The target is a globin domain-containing protein from Ancylostoma.

Target sequence: MDVLRQLTSEEMDLLRSSVRIISENATEVGCNTYEMIFEQSPYVKEFFHFTKSDDDAYRQKQTVQLAQKYMQVLIAFVEGIEDPSILEPVSAKLIEIHRKVDDVQMAAHWGVFTECTLYNIRKALEKDEHFNDMDRLDAAVMLWRMVIRGIVRRLKASFANGPDEPRTANDPGSTSASSRNSPV

Starting minibinder: SSDRLESALMYFYIQPALSSLMEDSRSSSKYSEKEIFELSDEVNELLDNGDVDEAVELLEKFAQ

This is the structural model for those sequences.
């Protein structure tokens, strides 16, 4: 059972209130999060081709776009909690895309994404008067941790390597990650 | 809502492939950095429109 489906209506209302604030500040939250991720993991930075560009305006534009897409994932996932049928089609599509791209080494770095995201969500929420109360702020951040943990668990299941956990995928071929995306 | 989640997730997962294409193009001179940047913009626009399968197909053509 997915823990996300056990939230009370009060917890859902708290999460929904926090989502509104995060949505209103999504670009700033996302940019601060990715700046922190790239600082803590230069390896993750290498997955984003634009970070190597000498064109400062292009890099800034691409960073904003990346930040916005990342926050869209988080926000859409939270909105999908109210309709659990959203998550299953996404998981199936991710498995299909994984096969086609054959490059999922970013999956090994979910921890740095999780902690950097939660840090910046807390920083954004604590500025808003609705989260002046420490207990309320802590509760909201805990709900976001539960959401992010649910996302990570789902994505890890879609990127499983090896044959010891058979999936209903239509491709019986290898599930091994390609070395094509490794630094050379 | 489901479309937004799918599109945003696909944006995230195509980035390593774009980075790999840039590294390959540097060694082979098959594509310029500008062409990779333009591909990235086109793929991202397709994803914004919810055209996930088209975005992946476009990326696959360049990977060949």
């Amino acid at each position: 059972m997915d823990v996300l489906r056990q939230l009370t209506s009060e917890e859902m209302d708290l999460l929904r209130s926090s989502v509104r604030i995060i949505s209103e500040n999504a670009t700033e939250v996302g940019c601060n999060t990715y700046e922190m991720i790239f600082e803590q993991s230069p390896y993750v930075k290498e997955f984003f081709h634009f970070t190597k560009s000498d064109d400062d305006a292009y890099r800034q534009k691409q960073t904003v776009q990346l930040a916005q897409k990342y926050m869209q994932v988080l926000i859409a996932f939270v909105e999908g909690i109210e309709d659990p049928s959203i998550l299953e089609p996404v998981s199936a599509k991710l498995i299909e895309i994984h096969r086609k791209v054959d490059d999922v080494q970013m999956a090994a770095h979910w921890g740095v994404f999780t902690e950097c995201t939660l840090y910046n969500i807390r920083k954004a929420l604590e500025k808003d008067e609705h989260f002046n109360d420490m207990d309320r702020l802590d509760a909201a951040v805990m709900l976001w941790r539960m959401v992010i943990r649910g996302i990570v668990r789902r994505l890890k299941a879609s990127f499983a390597n090896g044959p010891d956990e058979p999936r209903t995928a239509n491709d019986p071929g290898s599930t091994s990650a390609s070395s094509r995306n490794s630094p050379v | 809502s489901s479309d937004r989640l799918e599109s945003a997730l696909m944006y995230f997962y195509i980035q390593p492939a774009l980075s790999s294409l840039m590294e390959d193009s540097r060694s082979s001179s098959k594509y310029s950095e500008k062409e990779i940047f333009e591909l990235s913009d086109e793929v991202n626009e397709l994803l914004d429109n919810g055209d996930v399968d088209e975005a992946v197909e476009l990326l696959e053509k360049f990977a060949q």

All structures and binding changes here are computed predictions, and none has been checked by measurement.

Trial 1, L9I/E33D, comes out behind the starting design in the prediction. Binder Leu9, on the first helix, packs against the target's Val73 and Leu94, while Glu33 on the second helix has no stable partner. The variant has no reliable binding pose, so its contacts are unknown. Isoleucine branches closer to the backbone and may fit that greasy patch less well, but the substitutions are not tested separately. The start remains the reference, the design to beat.

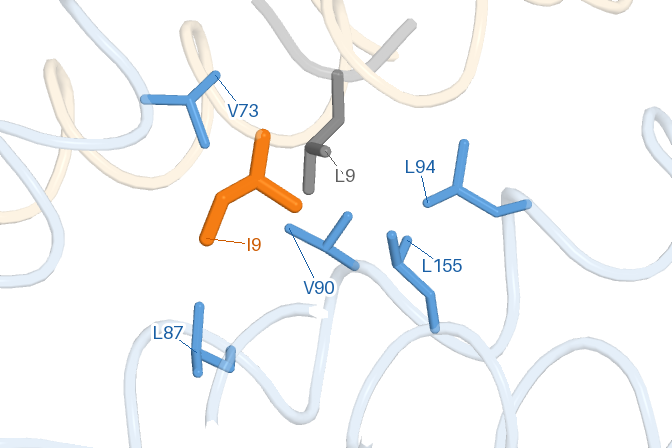
L9I near target Val73, Val90 and Leu94, with the old side chain gray, the new one orange and target residues blue. Throughout, dashed lines are the polar contacts of just the one model drawn; the text follows the consensus of the predictions, so the two can differ.

Trial 2, M22L/R26Q/D48Y, also falls behind in the prediction. In the reference, binder Met22 rests on target His49, Arg26 grazes target Lys52, and Asp48 forms a salt bridge with target Lys69. The variant cannot be placed with confidence. Tyrosine cannot supply Asp48's negative charge, which is one plausible cost.

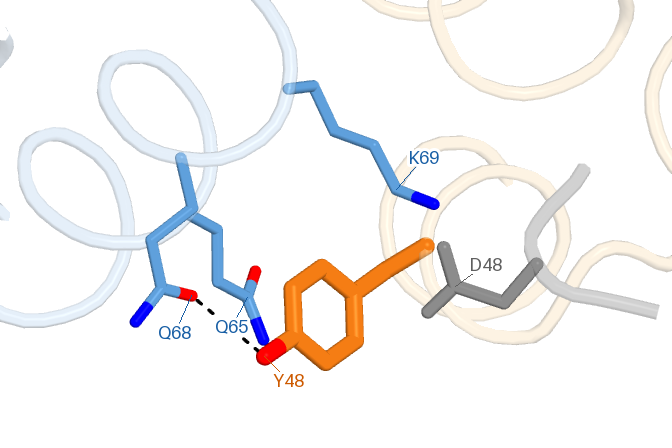
D48Y beside target Gln65, Gln68 and Lys69.

In trial 3, F12L/E33D comes out ahead in the prediction. Binder Phe12 only brushes the target's Tyr34, Phe48 and Met106, whereas Leu12 packs against its Lys69 and Tyr70. Binder Leu9 also picks up target Lys93 and Ile97, and Tyr11 reaches target Gln65. Asp33 has no steady contact, so the likelier explanation is that the smaller leucine lets the first helix settle better. This variant becomes the reference.

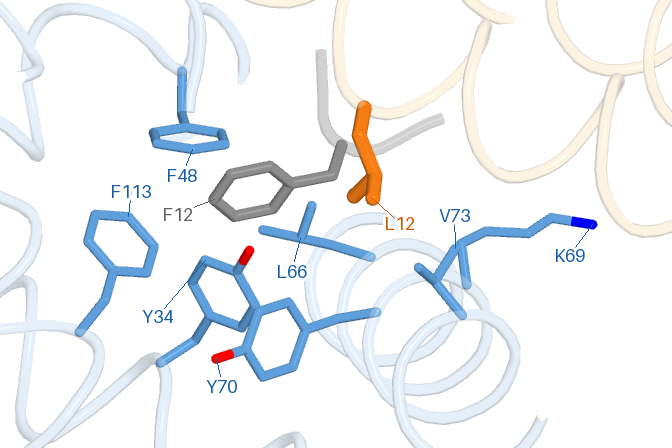
F12L among target Tyr34, Phe48, Lys69 and Tyr70.

Trial 4 tries L9E/F37I and lands behind in the prediction. Binder Leu9 lies against target Val73, Lys93, Leu94 and Ile97, and Phe37 covers target His49, Ser53 and Tyr58. No dependable pose emerges for the variant. It puts a charge in mostly hydrophobic surroundings and removes an aromatic ring, and either could matter in this arrangement.

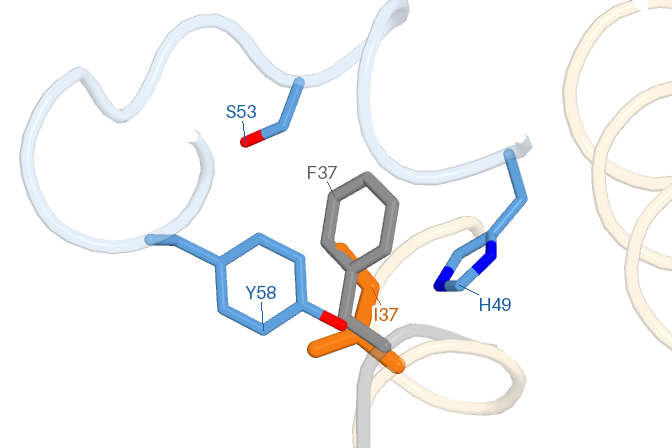
F37I laid onto the earlier pose, near target His49, Ser53 and Tyr58.

With S20K/E23D/F37N/E57K, trial 5 moves ahead in the prediction. Binder Glu23 forms a salt bridge with target Lys52 but sits close to the like-charged target Glu46. The shorter Asp23 keeps the bridge without that close approach, which may relieve repulsion. Asn37 retains only the Tyr58 packing of the old phenylalanine, and positions 20 and 57 make no steady contact before or after. Binder Tyr11 loses a hydrogen bond to target Gln62, and Ser40 loses its packing on target His49. The gain cannot be pinned on one substitution, and all four enter the reference.

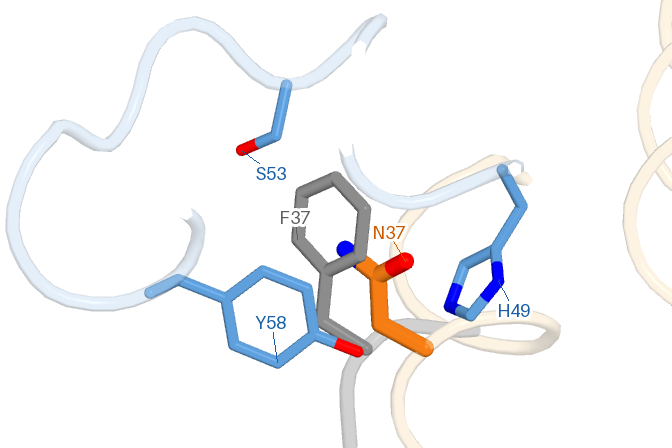
F37N near target His49, Ser53 and Tyr58.

Trial 6, L12N/P16A/S19T/D41I, comes out far behind in the prediction. On the binder's first helix, Leu12 packs on target Lys69, Tyr70 and Val73, Pro16 on target Phe47, and Ser19 hydrogen-bonds to target Lys52 and the Glu46 backbone. On its second, Asp41 hydrogen-bonds to target Gln62. The variant has no trustworthy pose. Making a packed residue polar and a hydrogen-bonding residue hydrophobic could both hurt.

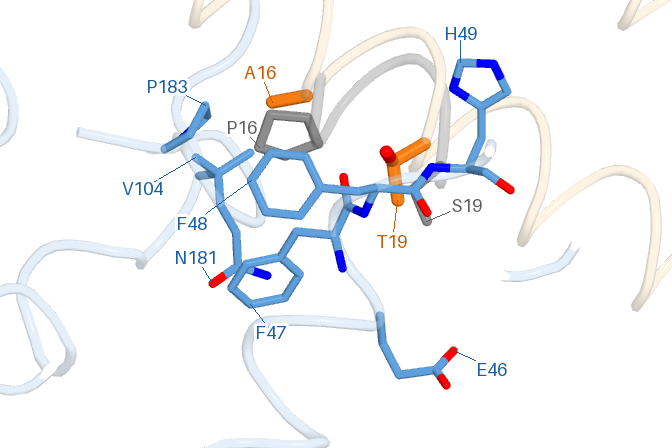
S19T and P16A laid onto the earlier pose, near target Glu46, Phe47, Phe48 and His49.

The prediction puts trial 7, P16A/M22R, far behind too. Binder Pro16 sits on target Phe47, and Met22 on target His49 and Lys52. Alanine normally suits a helix better than proline, while arginine brings a positive charge toward that lysine. With no reliable pose for the variant, the contacts do not explain the loss.

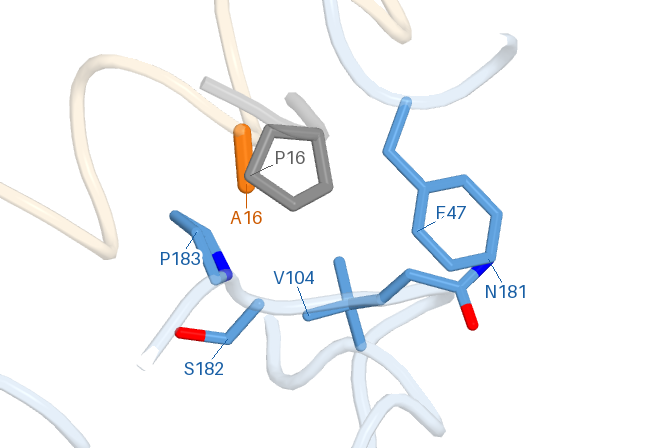
P16A laid onto the earlier pose, near target Phe47 and Val104.

E6Y/L12M/N37L, in trial 8, trails by a wide margin in the prediction. It removes binder Glu6's salt bridge with target Lys93, reshapes the side chain at 12 that meets target Tyr70 and Val73, and makes position 37 hydrophobic beside target Tyr58. The variant's placement is uncertain, and the lost charge pair is only one candidate cause.

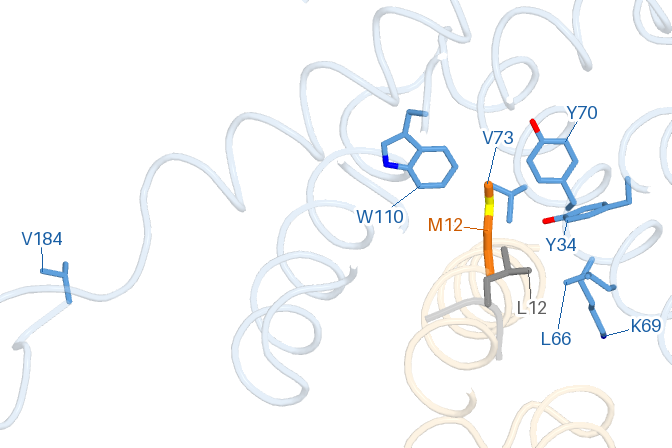
L12M among target Leu66, Lys69, Tyr70 and Val73.

Trial 9, Y13E/S40L, ends up well behind in the prediction. Binder Tyr13 packs on the target's Ile97, Val101 and Phe159, a hydrophobic surface that seems a poor home for glutamate. Binder Ser40 sits just at the edge of target His49, Tyr58 and Gln62, where leucine might be crowded. No convincing pose is found to tell these possibilities apart.

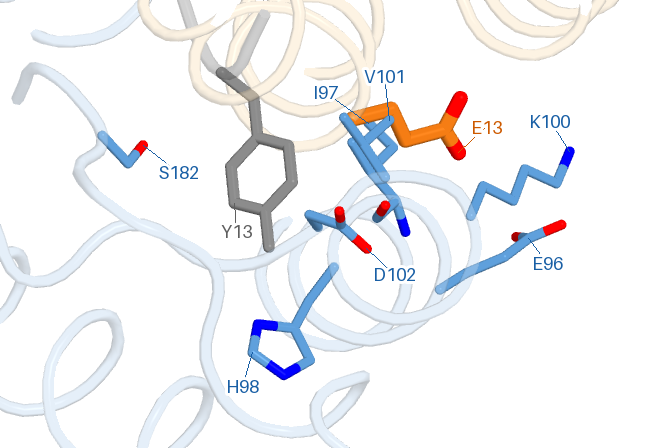
Y13E laid onto the earlier pose, near target Ile97, His98 and Val101.

For trial 10, L9V/M10L/R26N, the prediction is again far behind the reference. Binder Leu9 contacts target Val73 and Leu94, Met10 contacts target Ile97, and Arg26 skims target Lys52. The variant lacks a well-defined pose. Valine and leucine are hydrophobic but shorter than the residues they replace, so reach and shape may matter here.

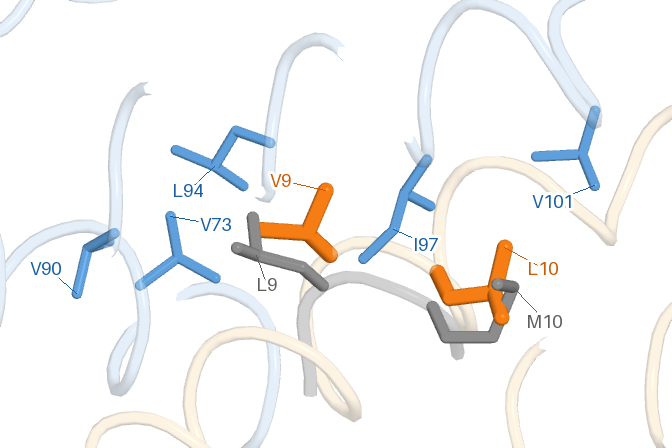
L9V and M10L near target Val73, Leu94 and Ile97.

Trial 11, E6K/L9I/S19A/N37E, drops far behind in the prediction. Binder position 6 turns positive opposite target Lys93, and position 19 loses the hydroxyl that can bond to target Glu46 and Lys52. The binder's packing residues at 9 and 37 change as well. The variant cannot be placed reliably, though charge repulsion and lost hydrogen bonds are reasonable suspects.

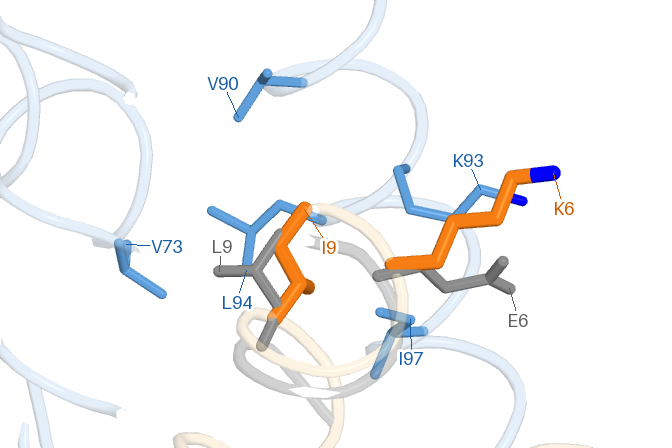
L9I and E6K laid onto the earlier pose, near target Val73, Lys93 and Leu94.

In trial 12, R4I/M22R/S40G pulls ahead in the prediction. Where binder Met22 simply packs, Arg22 hydrogen-bonds to both the backbone and side chain of target His49 while still lying against target Lys52. Ile4 has no steady contact, in place of Arg4's light touch on target Gln72, and Gly40 only grazes target Tyr58.

The pose shifts. Binder Tyr13 gains target Lys100, Gln15 gains target Phe50, and Arg26 bonds to the target's Lys52 backbone. Meanwhile binder Tyr11 leaves target Leu66, and Leu12 leaves target Lys69 and Tyr70. M22R was also part of unsuccessful trial 7, so any benefit appears to depend on the accompanying substitutions. All three are carried forward.

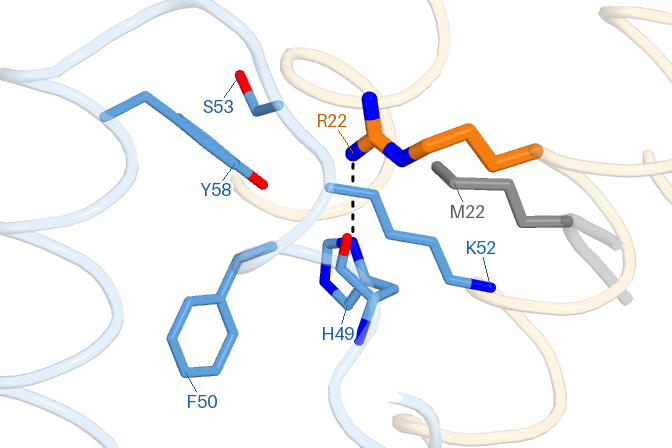
M22R beside target His49, Phe50 and Lys52.

Trial 13, Y11W/R22Q, comes out far behind in the prediction. Binder Trp11 keeps Tyr11's contact with target Lys69 but not with Gln65. Gln22 still bonds to the target's His49 backbone and packs on that residue, but loses the side-chain hydrogen bond and the Lys52 packing. The contacts that binder Tyr13, Gln15 and Arg26 gained in trial 12 disappear, while Leu12, Tyr13 and Pro16 pick up target Tyr70, His98 and Phe47, respectively. Arginine may help hold the shifted arrangement, although the tryptophan could also be responsible.

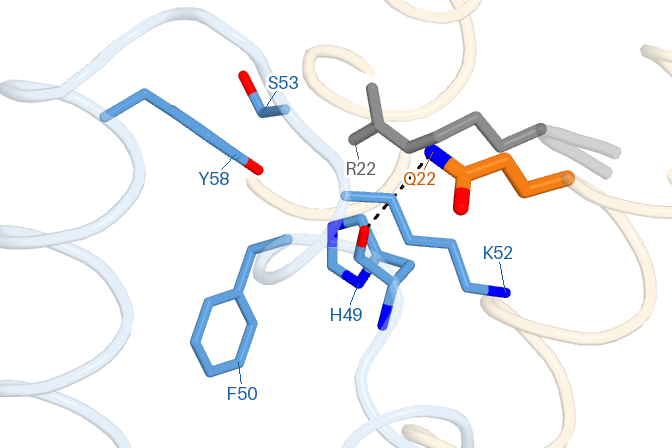
R22Q beside target His49, Phe50 and Lys52.

A8F/P16A puts trial 14 ahead in the prediction. Binder Ala8 touches only target Lys69, whereas Phe8 spreads across the target's Leu66, Lys69, Tyr70 and Val73, much of the patch that Leu12 occupied earlier. Ala16 keeps Pro16's contact with target Val101 and adds Phe47. The pose shifts again: binder Ile4 now packs on target Gln72, Val73 and Ala76, Leu5 leaves target Val73 and Val90, and Glu6 leaves target Lys93.

Filling the vacated patch with a large ring is a plausible source of the gain. P16A appeared in two losing variants, so it is no general remedy. The pair joins the reference.

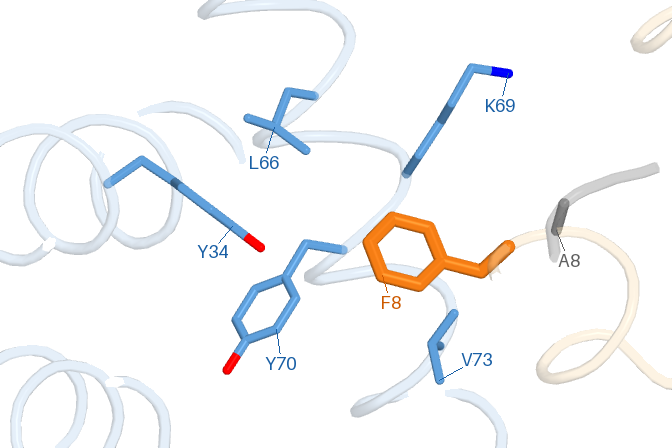
A8F with the old binder laid onto the new pose, near target Leu66, Lys69, Tyr70 and Val73.

Trial 15, E6F/L9E, comes out about level in the prediction. Binder Phe6 keeps Glu6's packing on target Leu94 but loses Val90 and a hydrogen bond to the Ser91 backbone. Binder Glu9 also gives up target Val90, yet retains Leu9's contacts with Leu94, Leu155 and His98, and adds a salt bridge to target Arg154 and a hydrogen bond to Ser158. Unlike in trial 4, position 9 now has polar partners within reach, which may be why the charge is tolerated. The reference stays as it is.

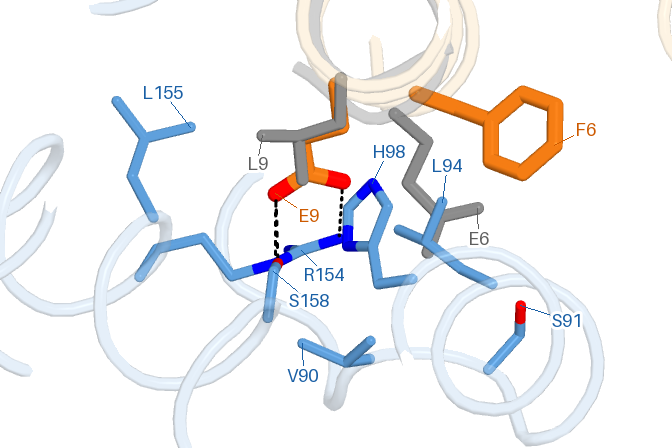
L9E and E6F near target Ser91, Leu94, Arg154 and Ser158.

Trial 16, E6M/D41M, finishes far behind in the prediction, with no reliable pose. Methionine can replace neither binder Glu6's hydrogen bond to the target's Ser91 backbone nor Asp41's salt bridge to target Lys61 and hydrogen bond to Gln62. Since a hydrophobic residue at 6 was tolerated in trial 15, suspicion leans toward position 41, though it is never changed alone.

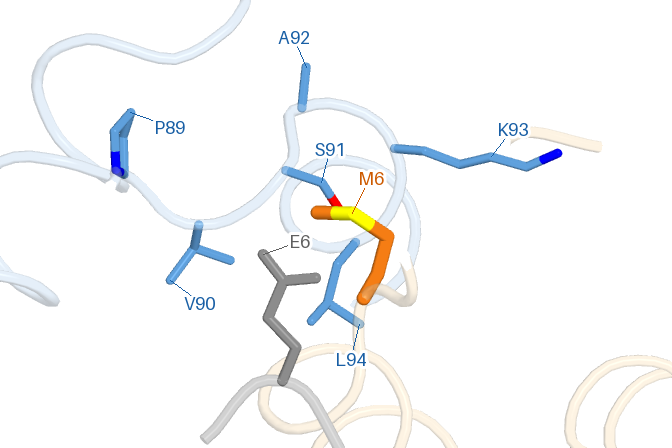
E6M laid onto the earlier pose, near target Val90, Ser91 and Leu94.

The best design is the trial 14 variant, which carries R4I/A8F/F12L/P16A/S20K/M22R/E23D/E33D/F37N/S40G/E57K. It comes out far ahead of the start in the prediction, with a confidently modelled interface.

Final sequence: SSDILESFLMYLYIQAALSKLRDDSRSSSKYSDKEINELGDEVNELLDNGDVDEAVKLLEKFAQ

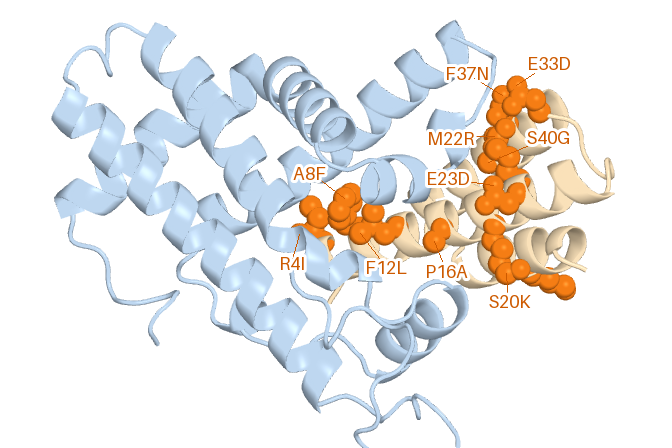
The final complex, with the target pale blue, the binder pale orange and side chains that differ from the start as orange spheres.

The predictions favor a binder whose first helix presents a broad hydrophobic face. Binder Ile4 and Phe8 cover the target surface from Leu66 to Ala76, Leu5 and Leu9 meet the region around target Leu94 and Leu155, and Tyr13 lies on target Ile97, His98 and Val101. Leucine at binder position 12 and alanine at 16 fit beside target Phe47.

Beyond that face, they favor polar side chains with specific partners. Binder Ser19 bonds to the target's Glu46 backbone and Lys52, Arg22 to target His49, and Asp33 and Asn37 to target Ser53. Binder Asp23, Asp41 and Asp48 pair with target Lys52, Lys61 and Lys69, respectively.

They argue against removing those acids, putting valine or isoleucine at binder position 9, or placing a charge on the hydrophobic face without a partner. Each of these preferences is inferred from substitutions made together, and because the pose moves, a side chain that loses in one design can be acceptable in another.